# Point mutations in a nanobody designed against Hcp

The target was Hcp, the tube protein of a type VI secretion system from the Bacteroidota/Chlorobiota group. Its modelled binding site consisted of a patch of β-strands and adjoining loop residues near the N terminus.

Target sequence: MTDVYLYFHGPDVAGDSQDSENIGAIEIMSFSFGSDMPTTDARSYAGSGTTGKVHMSDFSFVKSTDSASVPLMKHCWIGTHFEKVLVKCYRAHNTGRIEYLNILLESCVVSDFLIGASSGVPTESVMLNYGKISLKYTDSEKLSGKGSANKQVIAYDRVQNLAG

Starting nanobody (VHH) sequence: EVQLVESGGGLVQAGGSLRLSCVASGITVENSQLAWYRQPPGNERDWVATIYSSNTLYADSVKGRFTVSRDNAKNTLYLQMNSLEPEDTATYYCWDARNLIWGQGTLVTVSS

Modelled complex:
Amino acid sequence: MTDVYLYFHGPDVAGDSQDSENIGAIEIMSFSFGSDMPTTDARSYAGSGTTGKVHMSDFSFVKSTDSASVPLMKHCWIGTHFEKVLVKCYRAHNTGRIEYLNILLESCVVSDFLIGASSGVPTESVMLNYGKISLKYTDSEKLSGKGSANKQVIAYDRVQNLAG
Amino acid sequence: EVQLVESGGGLVQAGGSLRLSCVASGITVENSQLAWYRQPPGNERDWVATIYSSNTLYADSVKGRFTVSRDNAKNTLYLQMNSLEPEDTATYYCWDARNLIWGQGTLVTVSS
């Protein structure tokens, strides 16, 4: 059972998901992204620490070959800009399942598309360059009661170098 | 074998409303991810809205003014357009991203 669903919008690219809440989504096997703050200069100065500008990595994900593969290859070749890419993460809960992490990437380009196979359905590694990333985390224990969920939302705009 | 046929376009004055229809065959709208796009004169096609399952998403330029919906019994996708502005003038297309099928389009002209 797939726990992570991904969508491309503006233009749209559909996958093969038949999940009742995620019909037509791209089912992904894994994703990664990260950030780091260079701090080496801070350690060499007496009396105070200094931080540089945060480095935000591109977003990458892995999928099996599906209906999205050919369109995404073409979009990579022509440098298509996507308005939104949405990632929905689910986990088990005593009342079914819940969407505990939502990632929104804005102003995206498919910057890398790799496909390979060794002994089964081909898998693909896809890299997205994004302009802005937003994350929403929902505490699953708060969702099991009345609707007052604890939600944490952060964002980073790489074009303006602004956090929110 | 998959076909999408748009209708409902026409001339409307700014501030007015219009509802577009997209009748599908070869797929069921209930079990599909379907989208509306528009192509302003002399420009490229722009995404407008997408519907899948019970979820809808909109381009920022139309959010709050346009509503996408479907009628499963008629196998039809709708786009309700309110508070129309001259910049909404375009040919509107229905799109099935899984099968890579466009409709033929329906022209909407918004006069000032």

Residues were numbered sequentially along each chain, without an antibody numbering scheme. All structures and outcomes came from computed predictions, and no affinity was measured. Each step introduced a mutation into the parent, meaning the best design up to that point.

## Step 1: arginine in place of Ala35

Binder Ala35, in CDR1, only grazed target Asp12. The arginine variant was set against the parent, and its predicted binding was inferior, so it was dropped. No reliable pose emerged. Although arginine could in principle pair with aspartate, its long side chain may not have fitted here.

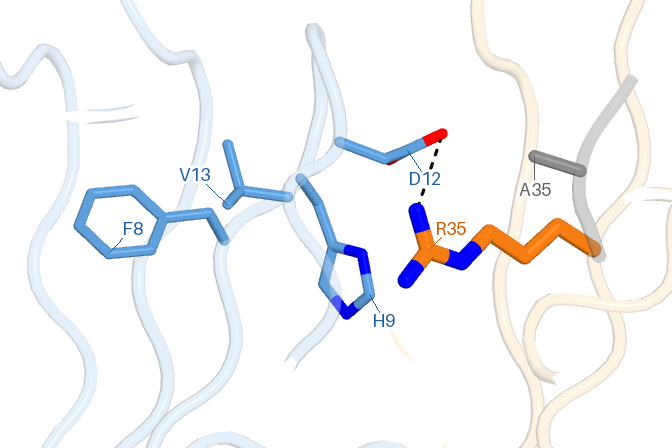
Arginine (orange) in place of binder Ala35 (gray), with target Phe8, His9, Asp12 and Val13 in blue. In every panel, a dashed line is a polar contact in that particular model; the discussion ignores those that don't recur across predictions.

## Step 2: asparagine in place of Arg98

Binder Arg98, in CDR3, formed a salt bridge with target Asp16. When asparagine was substituted, predicted binding went down, and the parent was kept. The variant could not be placed with confidence, but a shorter, neutral side chain presumably gave up both reach and charge attraction.

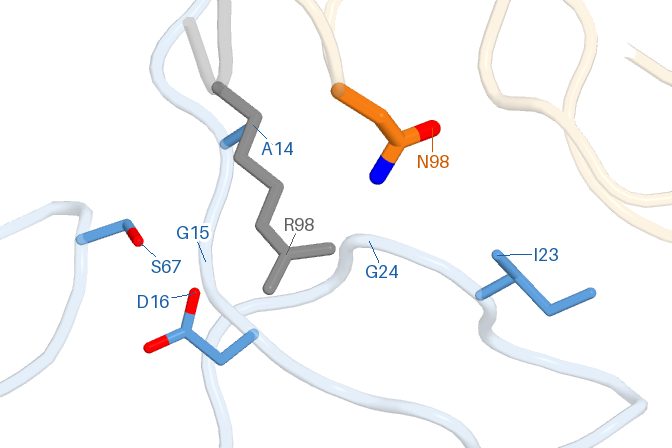
Asparagine in place of binder Arg98, near target Asp16, Ile23 and Gly24.

## Step 3: valine in place of Ala97

Binder Ala97, in CDR3, rested against target Asp12. Relative to the parent, valine seemed to leave predicted complex formation about the same, and it was not adopted. Its pose was too uncertain to show how the extra methyl groups were accommodated.

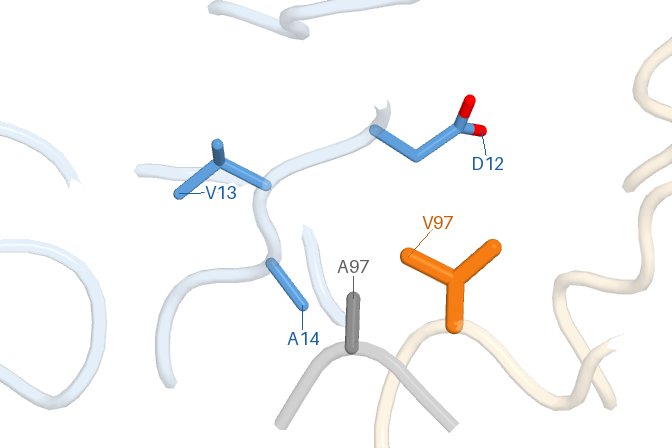
Valine in place of binder Ala97, beside target Asp12, Val13 and Ala14.

## Step 4: threonine in place of Tyr52

Threonine replaced binder Tyr52, a CDR2 residue that lay against target Tyr7 and hydrogen-bonded to target Lys88. The outcome for predicted binding was a large improvement, and the variant became the parent.

Thr52 kept the Tyr7 contact, while binder Ser54 gained hydrogen bonds to target Lys88 and the backbone of target Glu21. Binder Tyr37 and Ser53 lost their packing against target Pro11 and Glu21, respectively. Removing the bulky ring probably let CDR2 settle into a better hydrogen-bonding position.

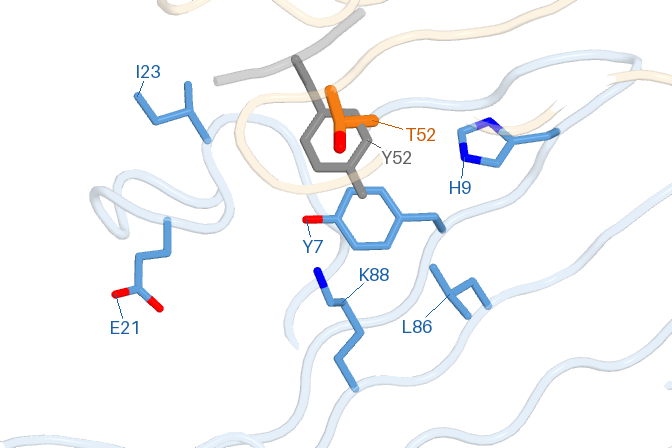
Threonine in place of binder Tyr52, with target Tyr7, His9, Glu21 and Lys88.

## Step 5: arginine in place of Asn31

Binder Asn31, in CDR1, touched target Ile23. In a word, the predicted effect of arginine was neutral, and the parent stayed as it was. Arg31 also touched Ile23, suggesting that either side chain could supply this contact. A salt bridge from binder Arg98 to target Asp16, absent from the parent's model, reappeared without evident benefit.

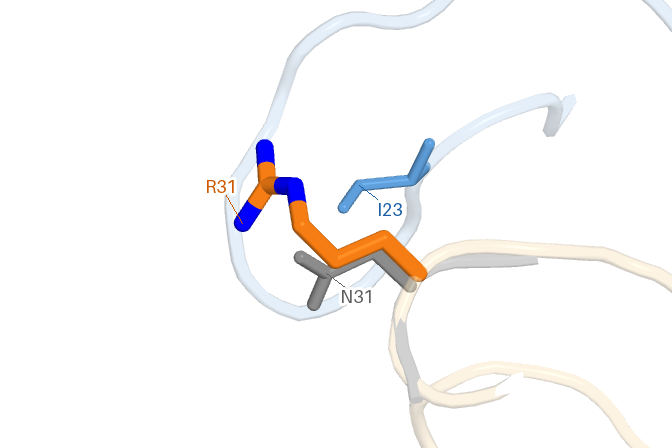
Arginine in place of binder Asn31, next to target Ile23.

## Step 6: glycine in place of Ser53

Binder Ser53, in CDR2, hydrogen-bonded to the backbone of target Glu21 and Asn22. With glycine, the binder was predicted to bind far less tightly, and serine was retained.

Gly53 made no persistent contact, and neighbouring Ser54 lost its bonds to target Glu21 and Lys88. New contacts around target Pro11 and Asp12 did not compensate. Losing the hydroxyl and adding backbone flexibility probably loosened this part of CDR2.

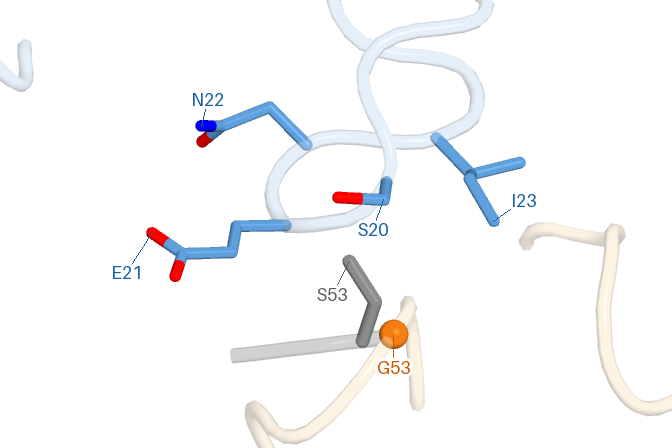
Glycine in place of binder Ser53, with target Ser20, Glu21, Asn22 and Ile23.

## Step 7: glutamine in place of Ala35

Binder Ala35 still made only marginal contact with target Asp12. Compared with the parent, the glutamine variant was far inferior in predicted binding and was discarded. It yielded no dependable pose. Since both a charged and a neutral replacement had fared worse than alanine, limited space was a plausible shared cause.

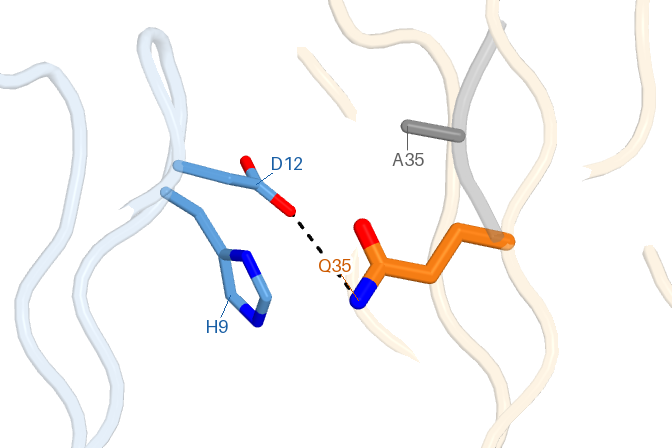
Glutamine in place of binder Ala35, near target His9 and Asp12.

## Step 8: tyrosine in place of Thr50

Binder Thr50, in CDR2, sat against target His9 and Asp12 and hydrogen-bonded to the latter. When tyrosine was introduced, predicted binding fell sharply, so the parent stood. The complex could not be modelled reliably. Tyrosine also carries a hydroxyl, but its ring probably crowded the site and held that group too far out to preserve the bond.

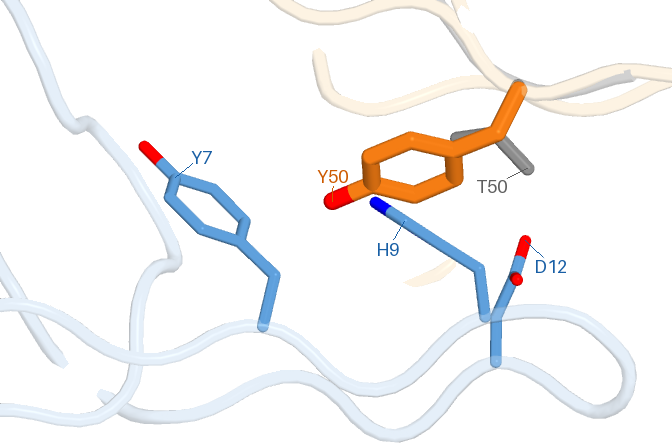
Tyrosine in place of binder Thr50, overlaid on the parent's pose with target Tyr7, His9 and Asp12.

## Step 9: lysine in place of Trp95

Binder Trp95, in CDR3, scarcely reached target Asp12. Relative to the parent, lysine was predicted to strongly disfavor complex formation, and it was not kept.

Lys95 was similarly peripheral, but the binder shifted. Its Tyr37 and Thr50 lost hydrogen bonds to target Asp12, and CDR2 found new partners in target Glu99, Asn102 and Leu104. Tryptophan may therefore have supported the shape of the binding face despite contributing little direct contact.

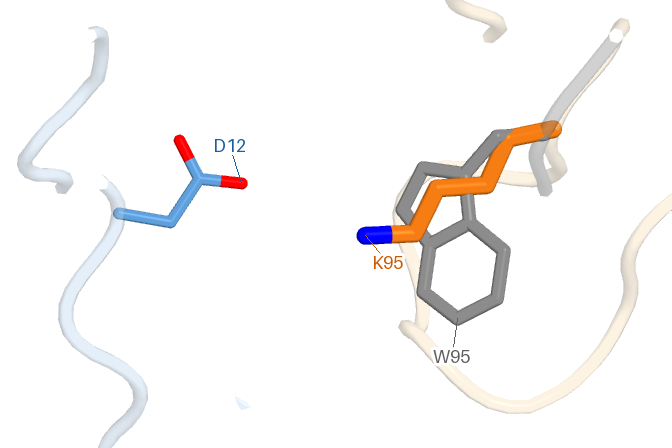
Lysine in place of binder Trp95, near target Asp12, with the parent overlaid on the variant's pose.

## Step 10: aspartate in place of Leu57

Aspartate replaced binder Leu57, which packed from CDR2 against target His9, Lys84 and Leu86. The result was a large decline in predicted binding, and leucine stayed.

Asp57 still touched His9 and Lys84 and formed a salt bridge with the lysine, but no longer reached Leu86. Meanwhile, binder Asp60 lost its own bridge to Lys84, and binder Trp47 lost contact with that residue. The mutation apparently exchanged one Lys84 ion pair for another while sacrificing nonpolar packing, a cost that added CDR3 contacts did not offset.

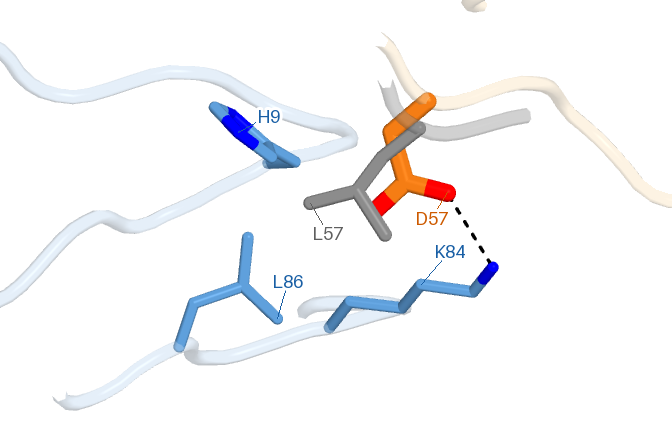
Aspartate in place of binder Leu57, with target His9, Lys84 and Leu86.

## Step 11: proline in place of Thr50

Binder Thr50 contacted target His9 and offered a hydrogen bond to target Asp12. Put briefly, the prediction for proline was much worse, and the parent was unchanged. No trustworthy pose was obtained. Proline lacks a hydroxyl and can distort a β-strand; together with the tyrosine result, this suggested a need for a compact hydrogen-bond donor.

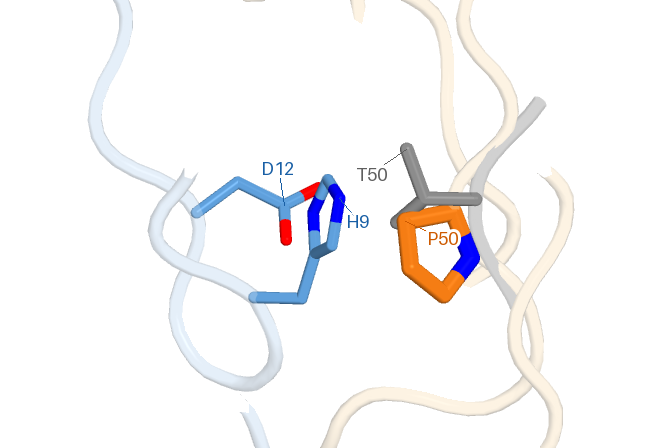
Proline in place of binder Thr50, overlaid on the parent's pose with target His9 and Asp12.

## Step 12: glutamate in place of Ser54

Binder Ser54, in CDR2, hydrogen-bonded to target Lys88 and the backbone of target Glu21. With glutamate, the modelled binder appeared to bind much less tightly, and the mutation was rejected.

Glu54 instead formed a salt bridge with target Lys151 and, through its backbone, a hydrogen bond with target Lys136, both outside the original site. Being longer and lacking a hydroxyl donor, glutamate probably could not take over serine's role.

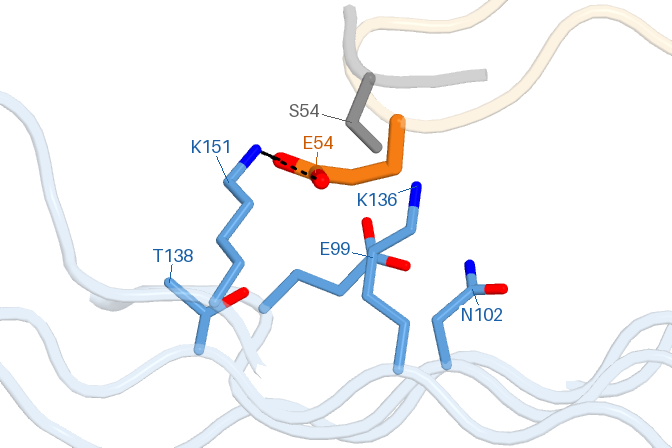
Glutamate in place of binder Ser54, near target Lys136 and Lys151, with the parent overlaid on the variant's pose.

## Step 13: lysine in place of Leu100

Binder Leu100, in CDR3, had no consistent contact with the target. The lysine variant was set against the parent, proved superior in predicted binding and was carried forward. Lys100 only brushed target Pro71, so the contacts did not explain the gain.

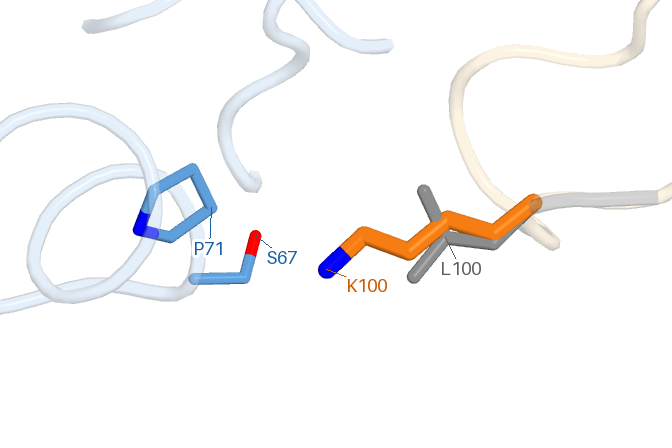
Lysine in place of binder Leu100, with target Ser67 and Pro71.

## Step 14: tyrosine in place of Gln33

Binder Gln33, in CDR1, hydrogen-bonded to the backbone of target Gly24. When tyrosine was substituted, predicted binding went up, and this variant became the parent.

Tyr33 packed against target Tyr7, His9, Asp12, Ala14 and Gly24 and hydrogen-bonded to the backbone of target Phe8. Binder Tyr37 regained contact with target Pro11, and the backbone of binder Asp60 bonded to target Glu83, although this brought like charges close. The ring probably filled space between the target's strand and loop while still offering a polar anchor.

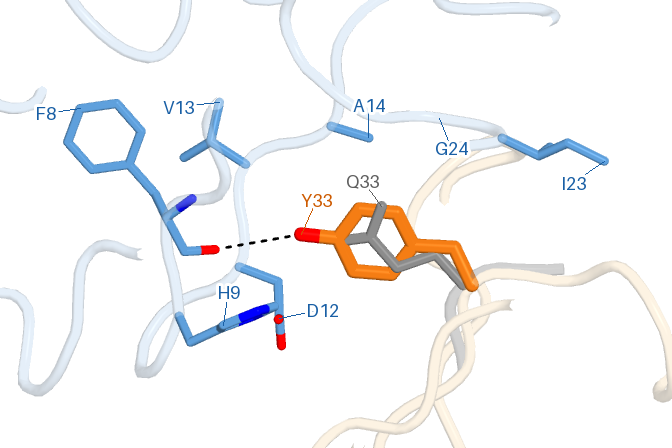
Tyrosine in place of binder Gln33, with target Phe8, His9, Asp12, Ala14 and Gly24.

## Step 15: serine in place of Tyr33

Binder Tyr33 spanned the target surface around His9, Ala14 and Gly24 and bonded to the backbone of target Phe8. Relative to the parent, serine seemed to disfavor predicted complex formation greatly, so tyrosine remained.

Ser33 had no lasting target contact, and binder Tyr37, Asn55 and Asp60 also lost interactions. A hydroxyl alone was apparently insufficient without the ring's reach and packing surface.

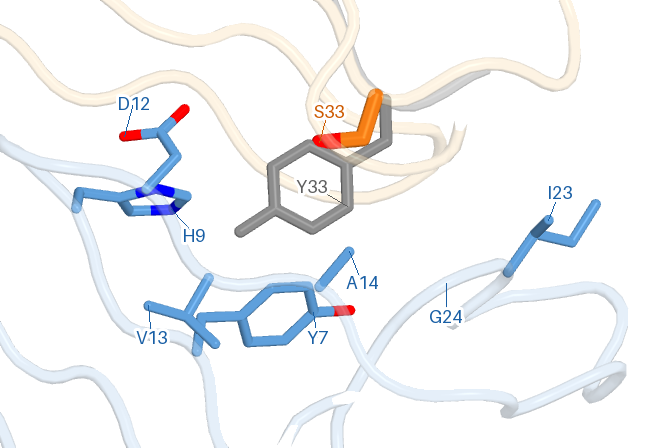
Serine in place of binder Tyr33, with target Tyr7, His9, Asp12, Ala14 and Gly24.

## Step 16: methionine in place of Ala97

Methionine replaced binder Ala97, which in this parent lightly touched target Asp12 and Ala14. The outcome for predicted binding was a steep decline, and alanine was kept.

Met97 packed against target Asp12, Val13 and Ala14, but binder Tyr33 and Tyr37 lost packing on Asp12, and Tyr37 also lost target Pro11. Methionine may have displaced more valuable contacts, whereas the smaller valine had been tolerated in an earlier parent.

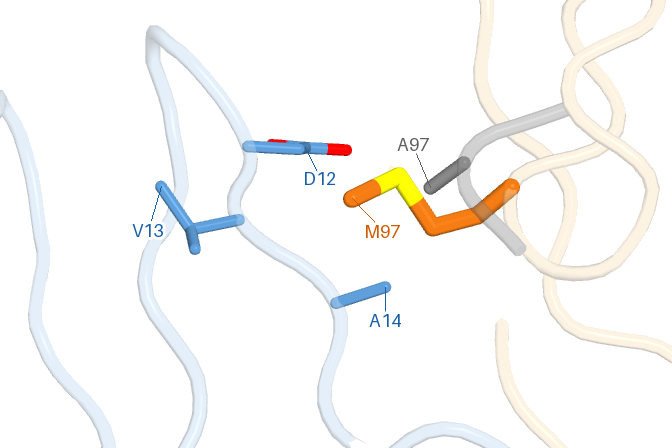
Methionine in place of binder Ala97, beside target Asp12, Val13 and Ala14.

## The resulting design

The best design, from step 14, carried threonine in place of Tyr52, lysine in place of Leu100 and tyrosine in place of Gln33. Its predicted binding was far better than that of the starting nanobody, and its interface was modelled with confidence.

Final sequence: EVQLVESGGGLVQAGGSLRLSCVASGITVENSYLAWYRQPPGNERDWVATITSSNTLYADSVKGRFTVSRDNAKNTLYLQMNSLEPEDTATYYCWDARNKIWGQGTLVTVSS

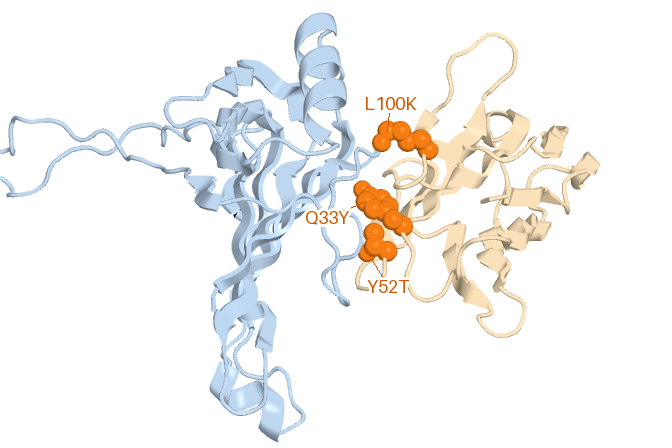
The final complex, with Hcp in pale blue, the nanobody in pale orange and the mutated side chains as orange spheres.

## What Hcp favored in a binder

The predictions favored an interface centred on target His9 and Asp12. On the binder, this meant an aromatic ring with a hydrogen-bonding tip at position 33 and a compact hydroxyl donor at 50. Framework residues Tyr37, Trp47 and Asp60 also contacted the target, although they were never mutated.

In the binder's CDR2, the predictions favored small polar side chains: threonine at 52, and serines at 53 and 54 to engage the target's Glu21–Asn22 backbone and Lys88. Leucine was preferred to aspartate at 57. In CDR3, tryptophan at 95 and lysine at 100 were favored despite little direct contact. Arginine was preferred to asparagine at 98, although in the final model it lay against target Ile23 and Gly24 instead of pairing with Asp16.

The predictions disfavored long side chains at binder positions 35 and 97, tyrosine or proline at 50, glycine at 53, glutamate at 54 and serine at 33. New salt bridges or extra packing did not help predicted binding when they came at the expense of the contacts around target Asp12, Lys84 or Lys88.